The target was a phage tail assembly protein from Archaea, possibly a single domain of it.

Target sequence: MPLKLQGVLSDKITINDYTFEVKGLSRLKAYEYLKKVQEMKLQSEDKVNVDTVCELENWLVDQAISDEKGRQLVKDLPRNEFDQVINLIFKLSGLELTPESKNS

Starting minibinder sequence: QEMPFVALFPTEEDREAARALWRLVDAGAGEEEVRRAFEEFARRVGTGRANLFYHFLLALRRRRQ

All structures and binding outcomes described here were predicted by computation, not measured.

The first step, Gly48→Pro in the binder, came out far behind the starting design in the prediction. Gly48, at the start of helix 4, had made a backbone hydrogen bond to target Asp83, whereas the mutant could not be placed reliably on the target. Proline lacks a backbone NH and adds a rigid ring, either of which could have disrupted that bond. The starting design remained the current lead.

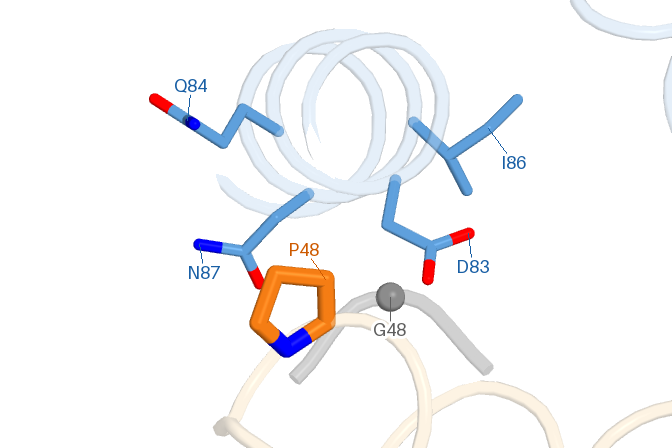
Gly48→Pro near target Asp83 and Asn87, with the old side chain in gray, the new one in orange and target residues in blue. Throughout, dashed lines are the polar contacts of just the one model drawn; the text counts only contacts that most of the models share.

Arg49→Met, at the next position, was computed to be strongly favorable. The arginine had formed a salt bridge with target Glu57 but also lay near the positive charge of target Arg79. Methionine gave up both interactions and kept the backbone hydrogen bond to target Asp83, suggesting that the repulsion had cost more than the salt bridge returned. This design became the current lead.

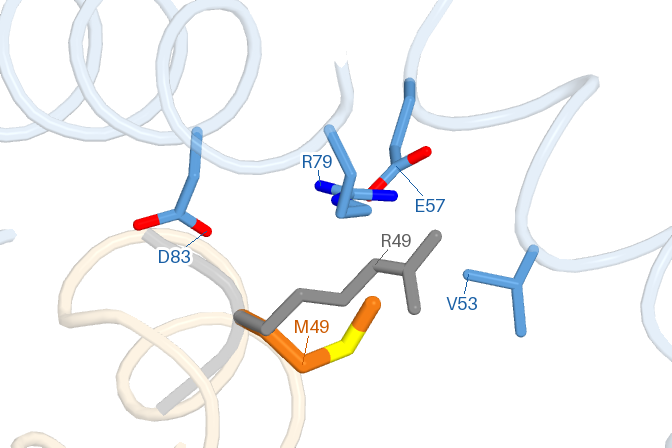
Arg49→Met with target Val53, Glu57, Arg79 and Asp83.

Gly48→Phe fell far behind the current lead in the prediction. A backbone bond to target Asp83 gave way to an uncertain binding arrangement. Phenylalanine, unlike proline, retains its NH, so the shared problem was probably a lack of room where the helix end met the target.

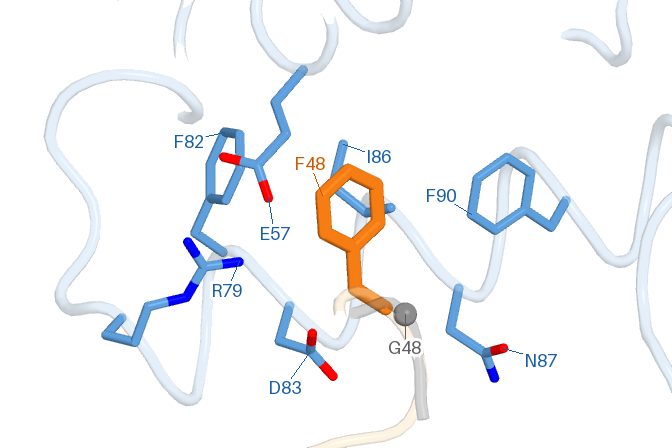
Gly48→Phe, overlaid on the earlier design's pose, with target residues including Asp83, Ile86 and Asn87.

The next step combined Leu52→Ser/Leu60→Glu/Arg63→Lys, all in helix 4, and was computed to be highly unfavorable. Binder Leu52 had rested against target Leu56 and Phe90, Leu60 against target Lys41, and Arg63 against target Lys41 and Leu42, despite sharing the lysine's charge. No dependable complex emerged. Placing a small polar serine at a hydrophobic contact was a plausible cause, but the mutations were not tested separately.

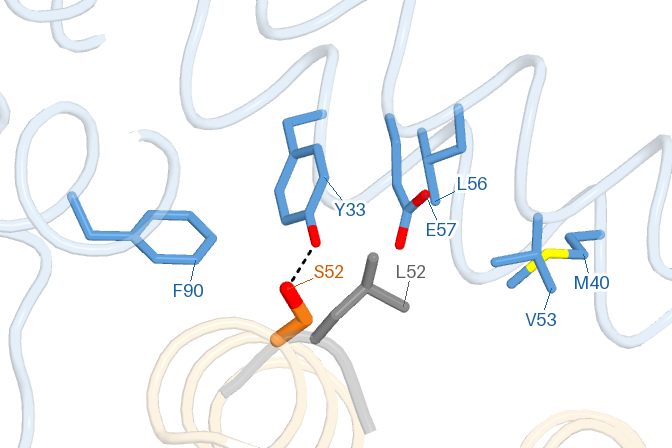
Leu52→Ser with target residues including Leu56 and Phe90.

Thr47→Ser came out ahead in the prediction and was carried into the current lead. Both residues, at the start of helix 4, made a backbone hydrogen bond to target Asp83 and lay against target Asn87. The contacts therefore did not explain the gain, although removing a methyl group may have eased a close fit.

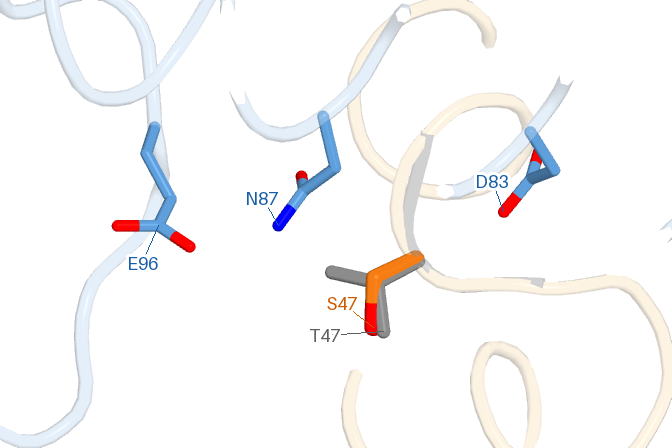
Thr47→Ser with target Asp83, Asn87 and Glu96.

Computation also favored Gly28→Glu/Glu40→Arg/Phe56→Tyr, and all three mutations were kept. Binder positions 28, in a loop, and 40, in helix 3, had no consistent target contact before or after. In helix 4, Phe56 had touched target Met40 and Lys41, while Tyr56 lay against target Val37, Met40 and Leu42.

Nearby, binder Pro4 and Phe5 gained contact with target Leu42, and Pro4 also reached target Gln43. Contacts were lost between binder Pro4 and target Glu45, binder Leu8 and target Asn49, and binder Leu60 and target Lys41. Better hydrophobic packing around the target's Leu42 loop may have helped, but no single mutation could be credited.

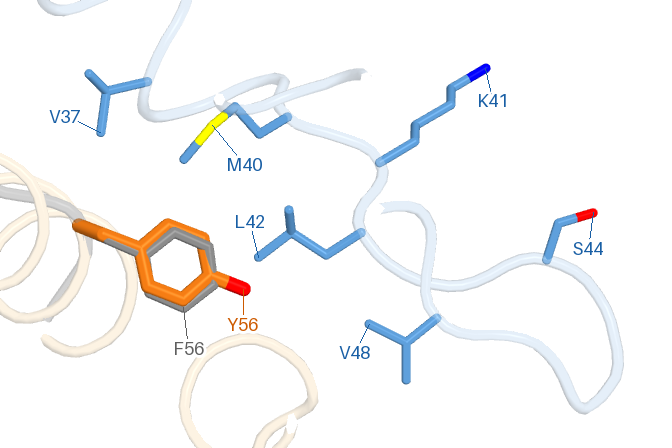
Phe56→Tyr with target residues including Val37, Met40, Lys41 and Leu42.

With Phe38→Ile, in helix 3, the design came out behind in the prediction. Either side chain touched target Leu97, and in the mutant binder Glu31 did so too. The contacts showed no clear cause, though the smaller isoleucine may have covered the leucine less well or given the binder's core less support. Phe38 was retained.

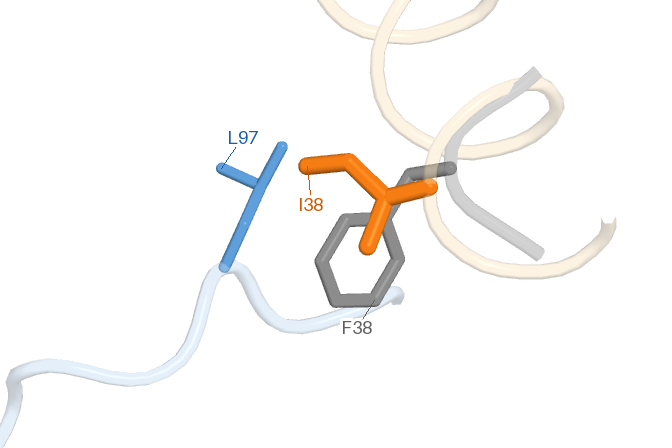
Phe38→Ile beside target Leu97.

Pro4→Ile/Ser47→Asp/Tyr56→Trp was computed to be unfavorable by a wide margin, and the binder's position became uncertain. Pro4, in helix 1, and Tyr56 had met the target around Leu42, while Ser47 had bonded to target Asp83 through its backbone. An aspartate there could have been repelled by Asp83, and tryptophan could have crowded the Leu42 loop, but these effects could not be separated.

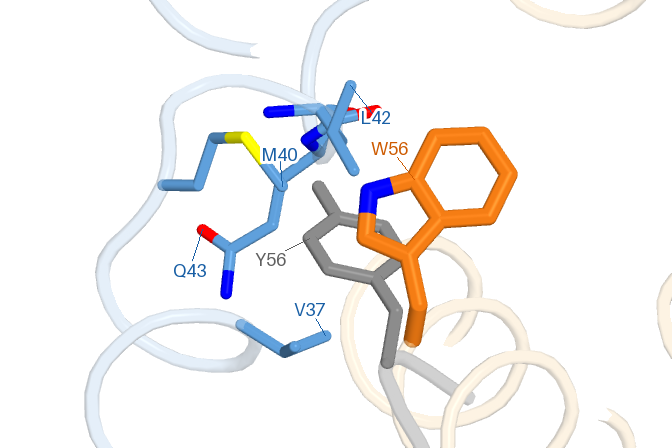
Tyr56→Trp with target Val37, Met40, Leu42 and Gln43.

The prediction placed Val45→Asn/Gly48→Asp/Asn51→Glu far behind the current lead. Binder Val45, in helix 3, had only grazed target Asp83, to which Gly48 was hydrogen-bonded. Asn51, in helix 4, had hydrogen-bonded to target Asn87 and the backbone of target Leu97 while touching target Phe90 and Glu96.

The mutant sat differently on the target: Asn45 bonded to target Lys41, Glu51 formed a salt bridge with target Lys47, and Asp48 brushed the loop around that lysine. Negative charges introduced beside target Asp83 and Glu96 may have disfavored the original arrangement, and the new polar contacts evidently did not compensate.

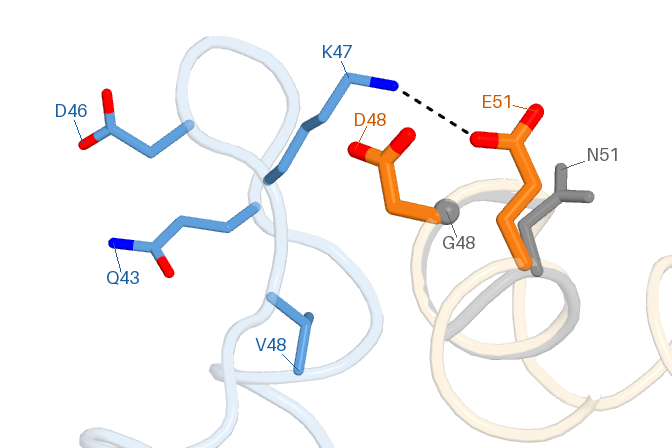
Asn51→Glu and Gly48→Asp with target Gln43, Asp46, Lys47 and Val48, the old binder overlaid on the new pose.

Met49→Tyr proved strongly unfavorable in the computation. Methionine had maintained the backbone bond to target Asp83, but with tyrosine no trustworthy complex was obtained. Neutrality alone thus seemed insufficient here, perhaps because a broad, rigid ring could not fit near target Glu57 and Arg79.

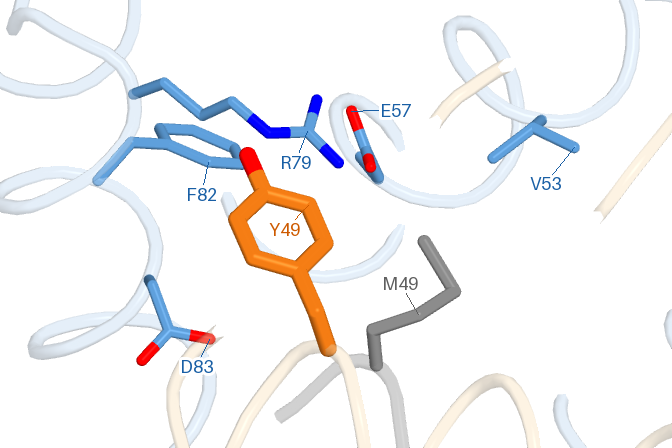
Met49→Tyr with target Val53, Glu57, Arg79, Phe82 and Asp83.

His55→Phe, in the middle of helix 4, likewise came out far behind in the prediction and left the binding mode unresolved. The histidine had nestled among target Tyr33, Leu34, Phe90 and Leu95, hydrogen-bonding to Tyr33 and to the Leu95 backbone. Phenylalanine offers an aromatic ring but can form neither bond, which suggested that this largely hydrophobic site also needed a polar partner.

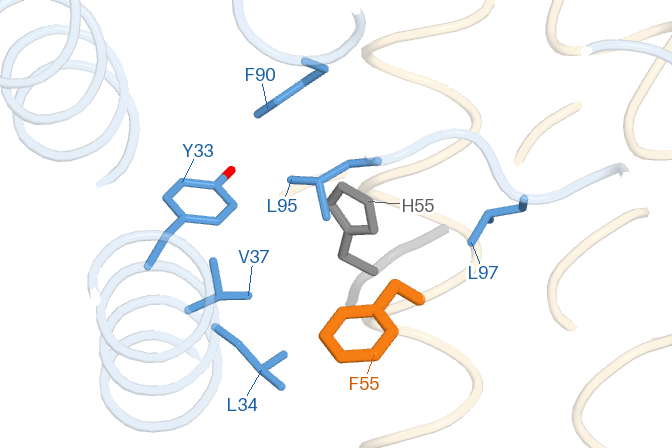
His55→Phe with target residues including Tyr33, Leu34, Phe90 and Leu95.

A strongly unfavorable result was computed for Leu8→Ile/Arg35→Met/Gly48→Thr, which had no well-defined position on the target. Binder Leu8, in helix 1, had touched target Val48 and Val50; Arg35, in helix 3, had hydrogen-bonded to the backbone of target Thr98; and Gly48 had bonded to target Asp83. Methionine could not replace the arginine's side-chain bond, and the result was also consistent with the earlier losses at Gly48, but neither cause was isolated.

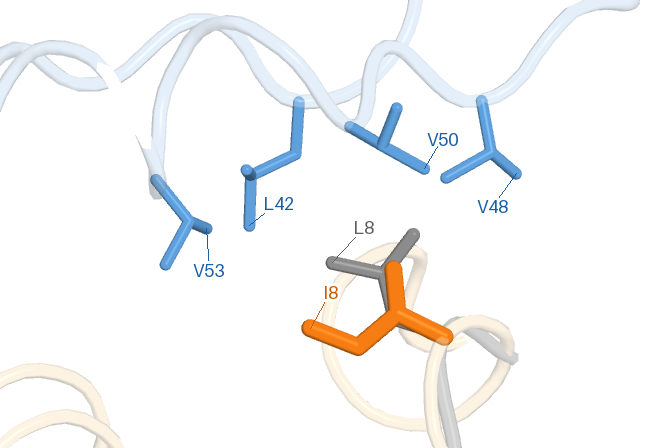
Leu8→Ile, overlaid on the earlier design's pose, with target Leu42, Val48, Val50 and Val53.

Met49→Ile came out behind in the prediction despite preserving the backbone bond to target Asp83. The contacts of helix 1 changed: binder Ala7 and Leu8 gained target Asp46 and Val53, respectively, while Pro4 lost target Leu42 and Gln43 and Leu8 lost target Val48. Isoleucine branches close to the backbone and may have fitted less easily than the slender, flexible methionine.

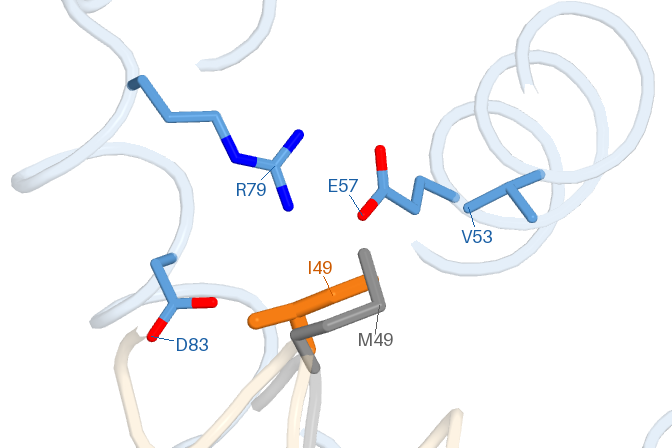
Met49→Ile with target Val53, Glu57, Arg79 and Asp83.

For Asn51→Ser, the computed effect was large and unfavorable, and the complex could not be modelled with confidence. The asparagine had linked target Asn87 and the Leu97 backbone through hydrogen bonds while lying against target Phe90 and Glu96. Serine is also polar, but was probably too short to span these partners, pointing to a need for the amide's reach and bonding pattern.

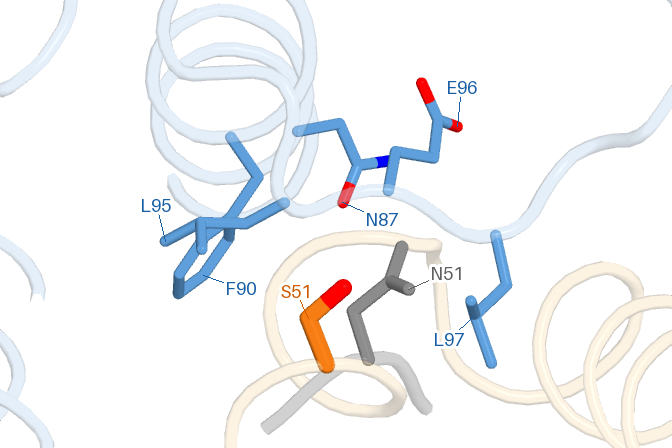
Asn51→Ser with target Asn87, Phe90, Leu95, Glu96 and Leu97.

The reversion Met49→Arg trailed the current lead in the prediction. Arginine kept the backbone bond to target Asp83, restored the salt bridge with target Glu57 and touched target Val53, but it again approached target Arg79, and binder Leu8 lost contact with target Val48. As before, the nearby like charge appeared to outweigh the added interactions, and Met49 stayed.

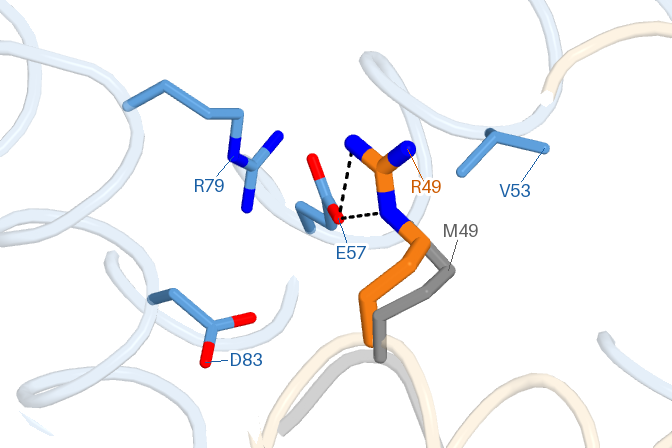
Met49→Arg with target Val53, Glu57, Arg79 and Asp83.

Leu8→Tyr/Met49→Arg/His55→Trp was computed to be highly unfavorable and yielded no reliable binding arrangement. It altered the binder residues that had touched target Val48 and Val50, bonded to target Asp83, and bridged target Tyr33 and Leu95. Arg49 alone had caused a smaller setback, so one or both of the bulky aromatics probably contributed. Tryptophan, in particular, was unlikely to reproduce the compact histidine's hydrogen bonds.

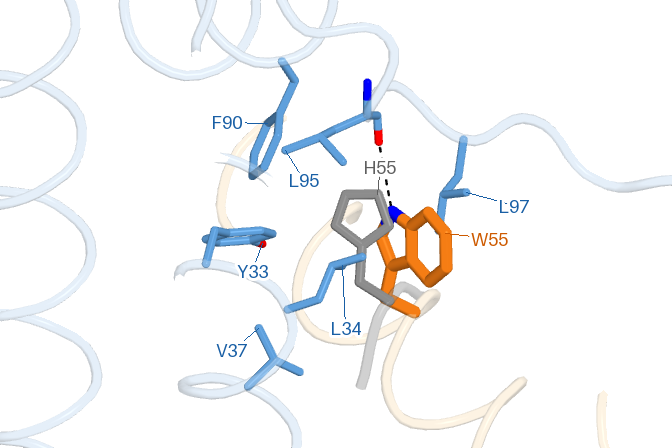
His55→Trp with target residues including Tyr33, Leu34, Phe90 and Leu95.

Ala7→Glu/Val34→Ile/Leu52→Phe came out far behind in the prediction. Binder position 7, in helix 1, lost its faint contact with target Val48, and position 34, in helix 3, had no regular target contact in either form. Leu52 had rested on target Phe90, whereas Phe52 met target Tyr33, Val37, Met40, Val53, Leu56 and Glu57. The binder shifted, with Pro4 and Phe5 losing target Leu42 and Pro4 also losing target Gln43. The larger ring may have displaced the binder, although its effect was not isolated; its broader contact did not secure a better result.

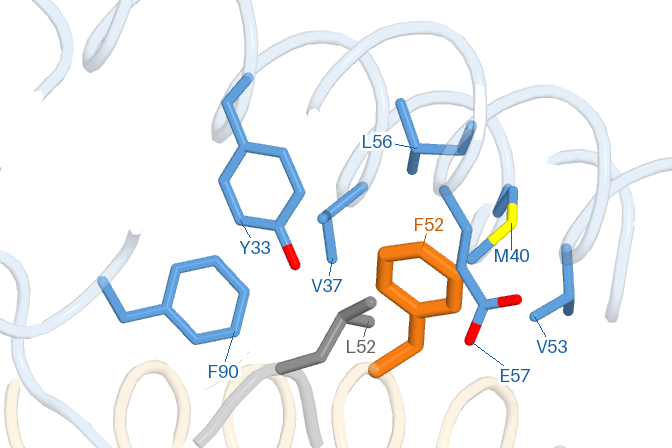
Leu52→Phe with target residues including Tyr33, Val37, Met40, Val53, Leu56 and Phe90.

The best design overall was the current lead from the sixth step, carrying Gly28→Glu/Glu40→Arg/Thr47→Ser/Arg49→Met/Phe56→Tyr. It came out far ahead of the starting design in the prediction, with a confidently modelled interface.

Final minibinder sequence: QEMPFVALFPTEEDREAARALWRLVDAEAGEEEVRRAFERFARRVGSGMANLFYHYLLALRRRRQ

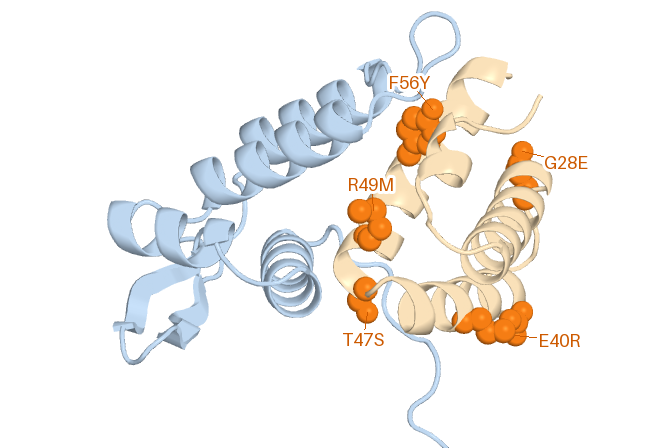
The whole final complex, with the target in pale blue, the binder in pale orange and side chains that differ from the start as orange spheres.

Taken together, the predictions favored an interface carried mainly by binder helix 4. Its first residues offered backbone hydrogen bonds to target Asp83, and did best with a small serine at 47, glycine at 48 and a neutral, flexible, unbranched methionine at 49. Further along, the predictions favored the amide of Asn51 between target Asn87 and Leu97, and the polar ring of His55 between target Tyr33 and Leu95.

Hydrophobic contacts surrounded these bonds. In helix 3, the aromatic Phe38 was preferred to isoleucine against target Leu97. The best design also had a medium-sized Leu52 on target Phe90, Tyr56 on target Val37, Met40 and Leu42, and Pro4, Phe5 and Leu8 along the target's Leu42 to Val53 stretch, though none of these was tested by a single mutation.

The predictions disfavored replacing Gly48, putting a positive, branched or aromatic side chain at 49, shortening Asn51 and removing the polar atoms of His55. Combinations that placed acidic residues near target Asp83 or Glu96, or enlarged the side chains at 52, 55 or 56, also fared poorly. A close fit with well-matched hydrogen bonds was predicted to serve this target better than added bulk or salt bridges.